# Reading a nanobody interface with the flagellar repressor FlbT

Target, the bacterial flagellar biosynthesis repressor FlbT: MPLKLTLKPDEKVLIGTAVITNAGQKCEIIIQNTVPVVREKDIITAENADTIVKKIYHVILNMYVEPKNEPEYHEVYFKLVKELFNACPDQVVLAMIMEVSQKILEGNHYQALKKCKKLLNFEAELLANVPG

Starting nanobody: QVQLVESGGGLVQAGGSLRLSCAASGITSDDYLIGWYRQAPGKERELVAGITVSGSFTYYADSVKGRFTISRDNAKNTVYLQMNSLKPEDTAVYYCAALELSPRIRMYWGQGTQVTVSS

Folding the sequences together gives this model.
């Protein structure tokens, strides 16, 4: 199903493995085939992934955009999940990881990213509320 | 090799109780998460309750909090789901699942056990 994207000037979008920047005026593009698409606001780079959950999100993003290499990211995902459980032993974390992992195994990495955003929000609230 | 065998399903009247059992063999490390999922006809499979292999952490979906209890008997390698105050909305096929996190993410499923709650 074709996907129409509206891009603001200088807005980036990830299409497949390509990073596309709109170098001109506001435009519309149509992606005719099924391919991974990630809007700029949903991109977390390796450089910017400075928390455990952001690193997990970044790994899932790589699984999504590089499906041929998806199995190579599983060990990194596991190590980060273990770090997260050690840092935040919480039943909400358990539930979210089970749900995210199920979506990864179903091949639905877009939904895995959406569920992982909930975990990002949970982490952000915990970090904002830590005294000292 | 991970194997999961569920038992304990059946027909029960609303307000009743059932205990589901999941005999889980082949889980040799703490690198697994174990859960009960359910799937009603025409609906997606949903996580109902989860537990770590150590038993230190449990999770419950909001729809079952206070009514369902997940537990693990290490001596028997068995995970239980105690279901109390059952409602017709709890009618579903219940699946035991094990999420292996290392060396690769992998999920193992039991064959499922039917739970039917009549009004």
């Amino acid at each position: 199903m074709p996907l129409k994207l509206t891009l603001k000037p200088d807005e980036k979008v990830l299409i497949g493995t390509a990073v596309i920047t709109n170098a001109g005026q506001k435009c519309e593009i149509i992606i005719q085939n099924t391919v991974p698409v990630v809007r700029e606001k949903d991109i977390i780079t390796a450089e910017n992934a400075d928390t455990i959950v952001k690193k997990i999100y970044h790994v899932i993003l790589n699984m999504y955009v590089e499906p041929k290499n998806e199995p190579e990211y599983h060990e990194v995902y596991f190590k980060l999940v273990k770090e997260l459980f050690n840092a935040c032993p919480d039943q909400v974390v358990l539930a979210m990881i089970m749900e995210v992992s199920q979506k990864i195994l179903e091949g639905n990495h877009y939904q895995a990213l959406k569920k992982c955003k909930k975990l990002l929000n949970f982490e952000a609230e915990l970090l904002a509320n830590v005294p000292g | 090799q991970v194997q999961l065998v569920e038992s304990g399903g059946g027909l029960v009247q609303a307000g009743g109780s059932l205990r589901l059992s999941c005999a889980a063999s082949g889980i040799t490390s703490d690198d697994y998460l174990i859960g009960w999922y359910r799937q009603a006809p025409g609906k997606e499979r949903e996580l109902v309750a989860g537990i770590t292999v150590s038993g230190s952490f449990t999770y419950y979906a909001d729809s079952v909090k206070g009514r369902f209890t997940i537990s693990r008997d290490n001596a028997k390698n068995t995970v239980y789901l105690q279901m109390n105050s059952l409602k017709p909305e709890d009618t579903a096929v219940y699946y035991c699942a094990a999420l292996e996190l290392s060396p690769r993410i992998r999920m193992y499923w039991g064959q499922g056990t039917q739970v039917t709650v009549s009004s």

The site is mostly helical, running from FlbT's Pro71 to Leu105, with a loop at Pro89 and Asp90. The binder's CDR3 lies against the target's His74, Tyr77, Phe78, Ser101, Gln102, Ile104 and Leu105. CDR1 meets Phe78, Phe85 and Met98, while CDR2 reaches Pro89, Leu94 and Ala95. From the binder's framework, Leu47 rests on the target's Met98 and Tyr37 hydrogen-bonds to its Gln102.

Residues are numbered sequentially along each chain, not by an antibody scheme. All structures and outcomes here are computed, and none has been measured. Each round alters the reference, meaning the best design so far.

## Round 1: Gly50Arg

Would the Gly50Arg variant be preferred over the reference for engaging FlbT? No, it is predicted to bind far worse.

Gly50 in CDR2 just grazes the target's Leu94 and Met98, and with arginine the binder finds no reliable placement. A long, charged side chain probably cannot fit against this hydrophobic patch.

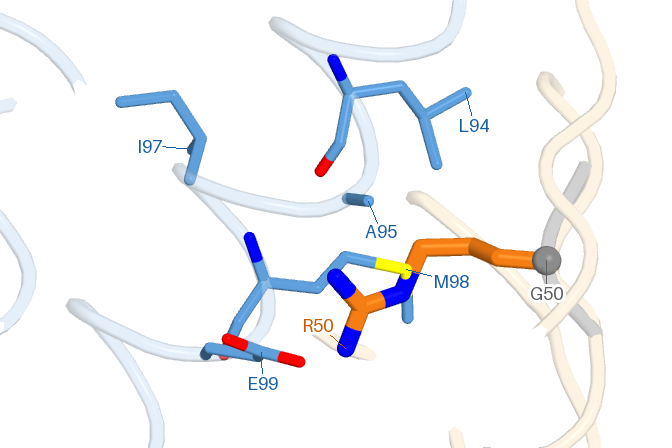
Gly50Arg overlaid on the reference pose near FlbT's Leu94 and Met98, with the old side chain gray, the new one orange and target residues blue. Only one of the repeated predictions is pictured each time, with dashes for its possible hydrogen bonds; the text follows the consensus of the predictions, so the two can differ.

## Round 2: Phe57Leu

Does Phe57Leu make this a better binder? Yes, in the prediction it does, and the variant becomes the reference.

Phe57 in CDR2 packs against only the target's Pro89. Leucine keeps that contact and adds Asp90, Gln91 and Leu94, which suggests that a smaller, branched side chain nestles into the loop better than a flat ring.

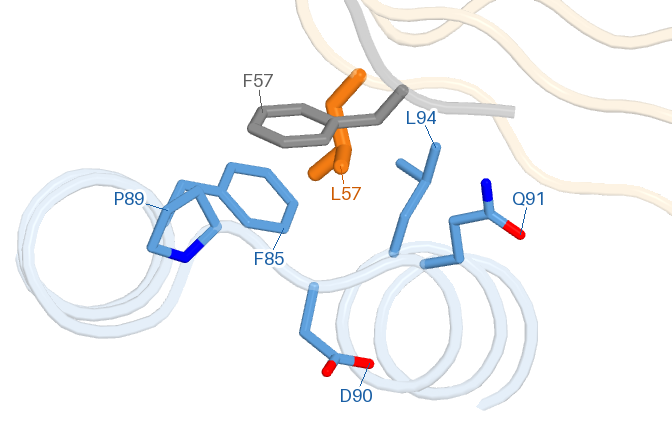
Phe57Leu beside FlbT's Pro89, Asp90, Gln91 and Leu94.

## Round 3: Pro103Tyr

If we make Pro103Tyr, do we lose affinity? No, we are predicted to gain it, so the replacement is carried forward.

In CDR3, proline brushes the target's His74 and Glu75, whereas tyrosine brushes Phe78. Elsewhere, the binder's Asp31 trades packing on Phe78 for a salt bridge with Lys82, its Leu33 gains Ile97, and its Tyr37 hydrogen-bonds to the backbone of Met98. Its Tyr59 loses Leu94, and its Ser102 stops packing on Phe78. Any benefit may come from this resettling, since the tyrosine itself touches so little.

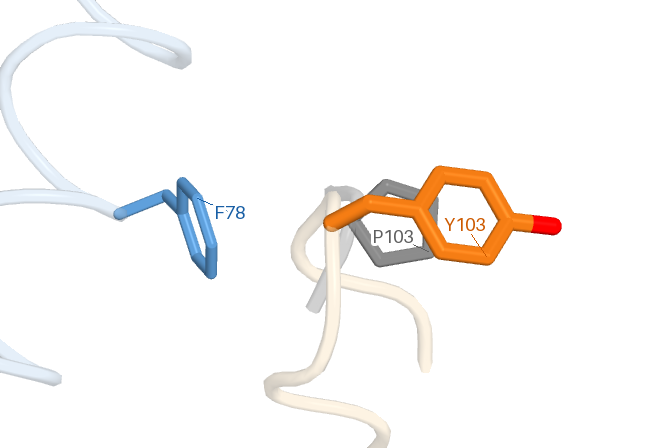
Pro103Tyr near FlbT's Phe78, with the old binder overlaid on the new pose.

## Round 4: Gly35Ile + Leu57Ile + Thr58Gly + Tyr103Glu

How does Gly35Ile + Leu57Ile + Thr58Gly + Tyr103Glu alter the way the binder recognises FlbT? Predicted recognition worsens sharply.

No dependable pose emerges. The binder's Gly35 lies close to the target's Met98, where isoleucine may be crowded, and Glu103 would bring a charge near the target's Phe78. The two CDR2 replacements also alter the segment facing the target's loop, so no single cause can be assigned.

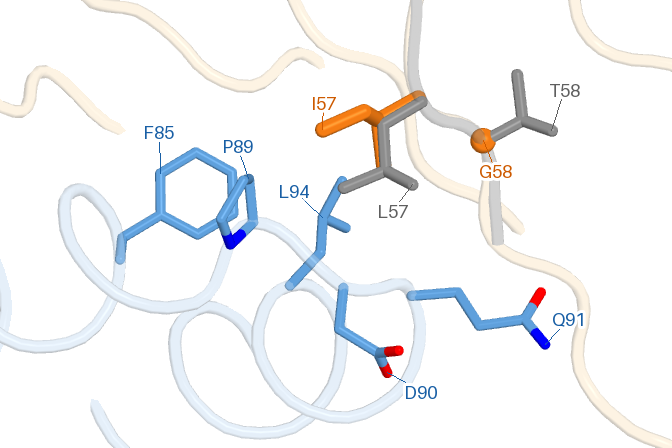
Leu57Ile and Thr58Gly overlaid on the reference pose near FlbT's Phe85, Pro89, Gln91 and Leu94.

## Round 5: Ile51Leu + Leu99Pro + Leu101Val + Ser102Arg

Ile51Leu + Leu99Pro + Leu101Val + Ser102Arg: keep or toss? Toss; modelled binding is far worse.

The complex cannot be placed with confidence. In the reference, the binder's Leu99 packs against the target's Ile97, Met98 and Ser101, and its Ser102 backbone hydrogen-bonds to Lys82. Proline could distort CDR3, and arginine could be repelled by that lysine, though neither is tested alone.

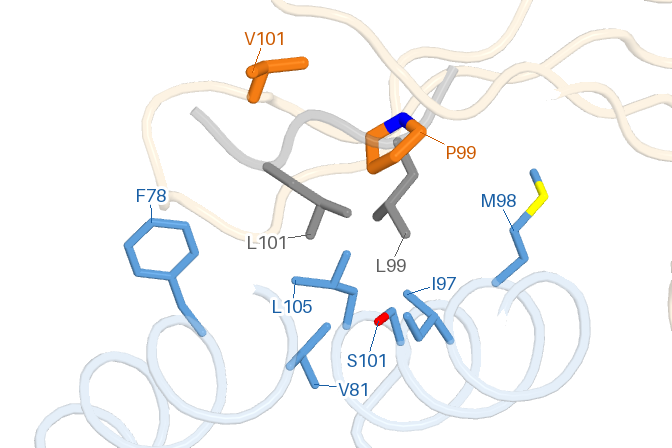
Leu99Pro and Leu101Val overlaid on the reference pose near FlbT's Phe78, Ile97, Met98 and Ser101.

## Round 6: Thr58Arg

Would the Thr58Arg variant be preferred over the reference? No; neither is predicted to bind better, so threonine stays.

Both residues only skim the target's Gln91. This CDR2 side chain probably points away from the interface, leaving room for a charge.

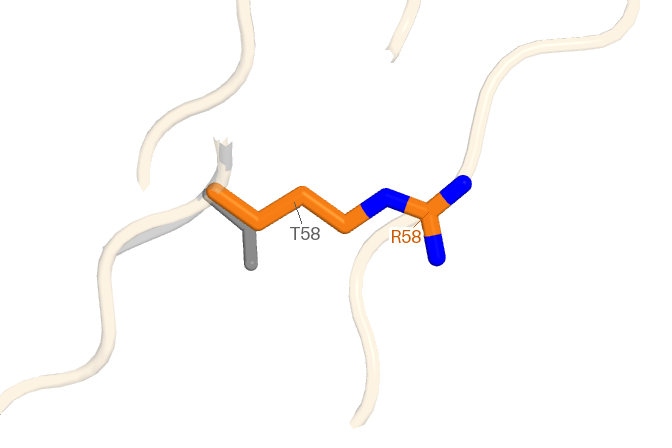
Thr58Arg, with no target residue close enough to be drawn.

## Round 7: Leu57Ile

Does Leu57Ile improve this binder? No, its computed binding is about the same, and the reference stands.

Both isomers pack against the target's Phe85, Pro89, Asp90, Gln91 and Leu94. The spot seems to accept either branching pattern, making this replacement an unlikely sole cause of round 4's result.

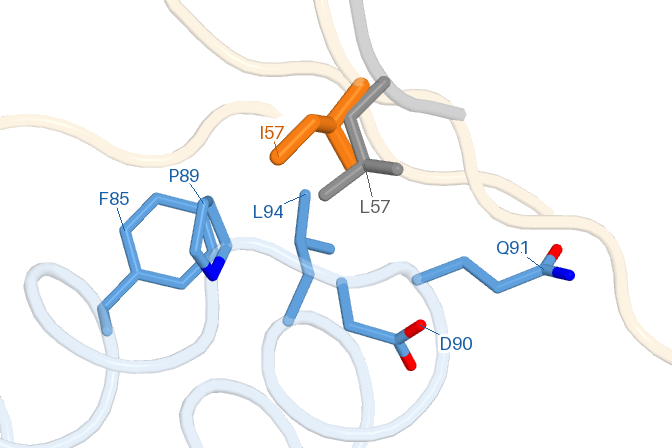
Leu57Ile among FlbT's Phe85, Pro89, Asp90, Gln91 and Leu94.

## Round 8: Ile34Leu + Leu57Ile + Thr58Arg + Tyr103Pro

Does Ile34Leu + Leu57Ile + Thr58Arg + Tyr103Pro cost us affinity? No, predicted affinity rises, and all four replacements enter the reference.

The binder's Ile57 gives up packing on the target's Gln91, but Arg58 now hydrogen-bonds to that glutamine through its backbone, and Tyr59 packs against it. Leu34, like isoleucine, only grazes the target's Met98. With Pro103 restored, the three contacts gained elsewhere in round 3 disappear. The binder's Asp31 returns to Phe78, and its Tyr37 bonds to Gln102.

The firmer hold on Gln91 may help, but no single replacement earns the credit. Two are neutral alone, and another undoes an earlier gain, so context appears to matter.

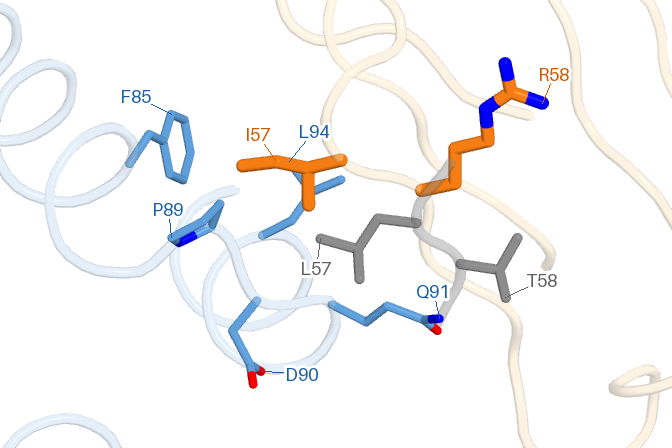
Leu57Ile and Thr58Arg near FlbT's Phe85, Pro89, Gln91 and Leu94.

## Round 9: Leu33Ile + Leu101His + Pro103Leu + Ile105Val

What does Leu33Ile + Leu101His + Pro103Leu + Ile105Val do to recognition? It is predicted to become much worse.

The variant has no trustworthy pose. In the reference, the binder's Leu33 covers the target's Phe85, Leu94 and Met98, its Leu101 rests on Phe78, and its Ile105 fits among His74, Tyr77, Ser101, Ile104 and Leu105. Reshaping the first, making the second polar and shortening the third plausibly erodes hydrophobic packing in several places at once.

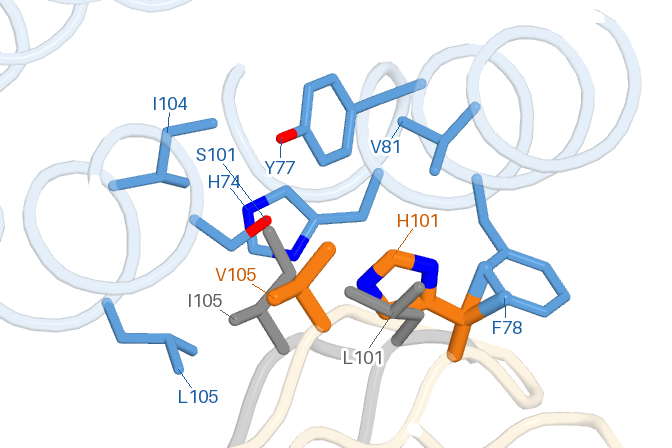
Ile105Val and Leu101His near FlbT's His74, Tyr77, Phe78, Ile104 and Leu105.

## Round 10: Tyr32Phe

Tyr32Phe: keep or toss, binding-wise? Either; predicted binding is essentially unaffected, and tyrosine remains.

Neither ring holds a lasting contact with FlbT from this CDR1 position, so the hydroxyl appears dispensable.

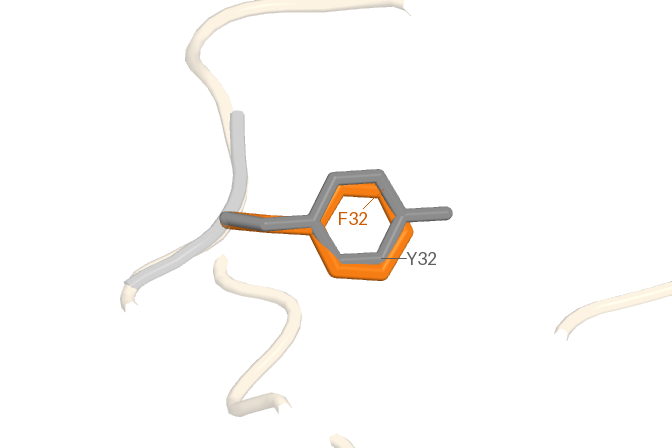
Tyr32Phe, with no target residue near enough to show.

## Round 11: Thr52Ile + Leu99Ser + Pro103Asn + Arg104Ile

Would Thr52Ile + Leu99Ser + Pro103Asn + Arg104Ile be preferred for engaging FlbT? No, the reference is expected to bind far better.

No convincing pose is found. The binder's Thr52 and Pro103 touch FlbT only lightly, while its Arg104 rests on Pro71 and its Leu99 on Met98 and Ser101. Swapping that leucine for small, polar serine may leave a gap, although the four effects cannot be separated.

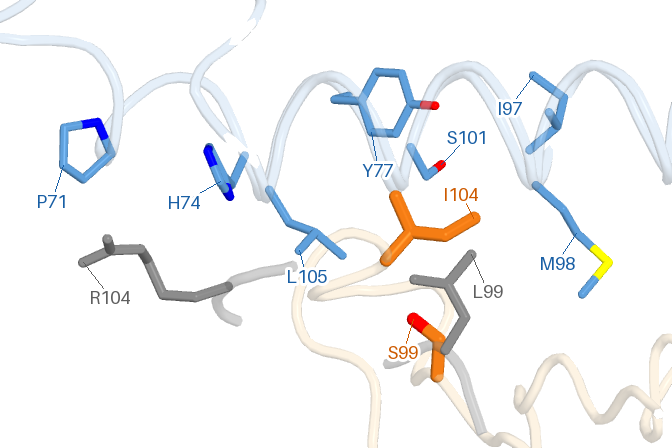
Arg104Ile and Leu99Ser overlaid on the reference pose near FlbT's Pro71, His74, Met98 and Ser101.

## Round 12: Ile57His + Tyr59Leu + Leu101Trp + Ser102Glu

Does Ile57His + Tyr59Leu + Leu101Trp + Ser102Glu make a better binder? No, a far worse one by prediction.

The pose becomes uncertain. The binder's Ile57 and Tyr59 normally cover the target's loop and nearby Ala95, while its Leu101 and Ser102 lie against Phe78. Changing both CDR2 shapes while adding bulk and charge in CDR3 may upset both patches.

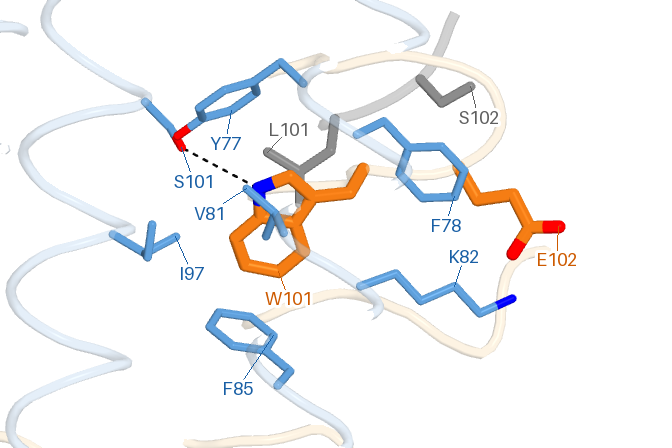
Leu101Trp and Ser102Glu near FlbT's Phe78, Val81, Lys82 and Phe85.

## Round 13: Ser29Asn

If we make Ser29Asn, do we lose affinity? No, computed affinity holds about level, and the reference is unchanged.

Neither polar side chain engages FlbT steadily, so this part of CDR1 probably lies outside the interface.

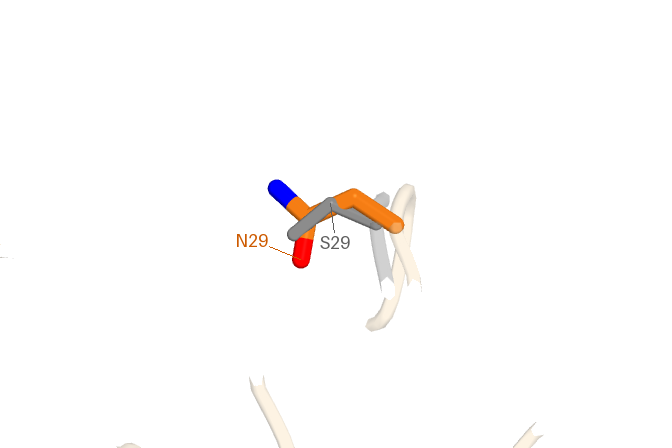
Ser29Asn, with no target residue within drawing range.

## Round 14: Arg104Glu

How does Arg104Glu alter recognition? In the model it is about as good as before, so arginine stays.

Glutamate loses this CDR3 position's contact with the target's Pro71. The binder's Asp31 and Ser102 stop packing on Phe78, and its Tyr37 loses the bond to Gln102. Meanwhile, the three contacts gained in round 3 return, including the salt bridge to the target's Lys82. That arrangement therefore seems to be an alternative with no guaranteed advantage.

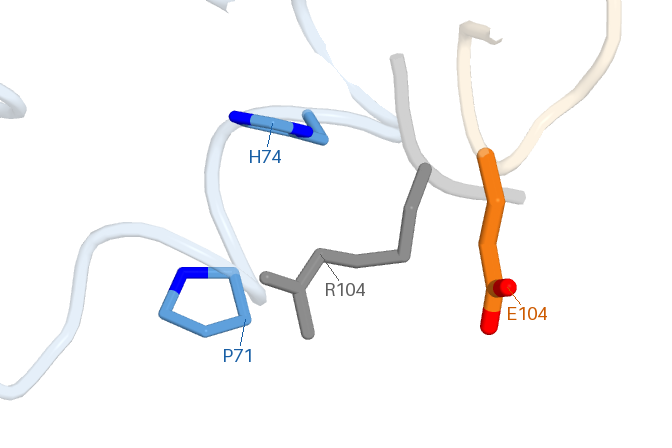
Arg104Glu near FlbT's Pro71 and His74.

## Round 15: Leu34Gly

Leu34Gly: keep or toss? Either would do, as modelled binding hardly changes; leucine is retained.

Both residues merely graze the target's Met98. The binder's Thr52 gains packing on Phe85 and Leu94, and its Tyr60 backbone bonds to Gln91, while its Asp31 loses Phe78 and its Leu33 loses Met98. These shifts apparently cancel.

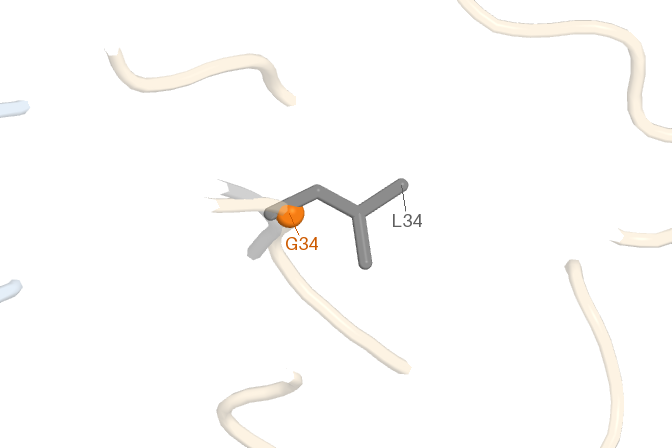
Leu34Gly, with no target residue close enough to appear.

## Round 16: Arg58Ser + Leu99Tyr + Leu101Ala + Arg104Tyr

Would Arg58Ser + Leu99Tyr + Leu101Ala + Arg104Tyr be preferred over the reference? No, its predicted binding is far weaker.

The binder's Ser58 lacks the backbone bond to the target's Gln91, its Tyr99 exchanges Met98 for Ile97, and its Tyr104 only brushes Pro71 and His74. Ala101 still meets the target's Phe78, with a much smaller side chain. The binder also loses the bonds from Ile105 to His74 and from Tyr37 to Gln102, along with Asp31's packing on Phe78. New contacts with the target's Lys82, Glu99 and Met98 backbone apparently cannot compensate.

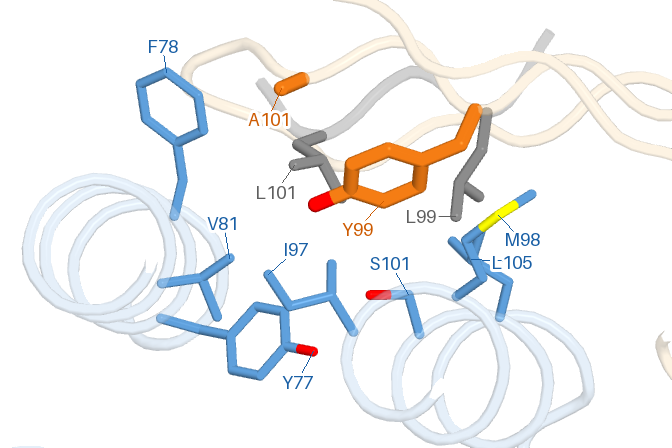
Leu99Tyr and Leu101Ala near FlbT's Phe78, Ile97, Met98 and Ser101.

## The best design

The best design comes from round 8 and carries Ile34Leu + Phe57Ile + Thr58Arg relative to the start. It is predicted to bind far better than the starting nanobody, with a confidently modelled interface.

Final sequence: QVQLVESGGGLVQAGGSLRLSCAASGITSDDYLLGWYRQAPGKERELVAGITVSGSIRYYADSVKGRFTISRDNAKNTVYLQMNSLKPEDTAVYYCAALELSPRIRMYWGQGTQVTVSS

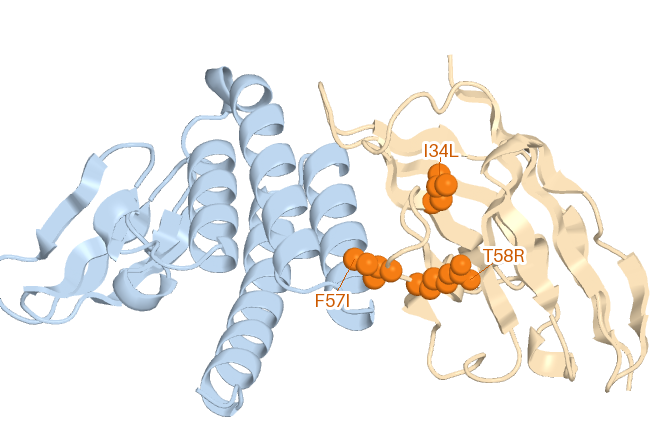
The whole final complex, with FlbT pale blue, the binder pale orange and side chains that differ from the start as orange spheres.

## What FlbT wants from a binder

The predictions favor hydrophobic coverage of the helices. The binder's Leu33, Leu47 and Leu99 surround the target's Met98, its Leu101 meets Phe78, and its Ile105 fits beside Tyr77, Ile104 and Leu105. At the target's loop, they favor leucine or isoleucine over phenylalanine at binder position 57.

Hydrogen bonds complete the best model, running from the binder's Tyr37 to Gln102 and from its backbone at 58 and 105 to Gln91 and His74. Binder positions 29, 32, 34, 58 and 104 tolerate the single replacements tried, while proline or tyrosine can serve at 103, depending on context.

The clearest thing to avoid is arginine in place of the binder's Gly50, where space appears tight. Every variant altering its Leu99 or Leu101 is also predicted to bind far worse, but each carries other replacements, so conserving those leucines is a precaution rather than an established requirement.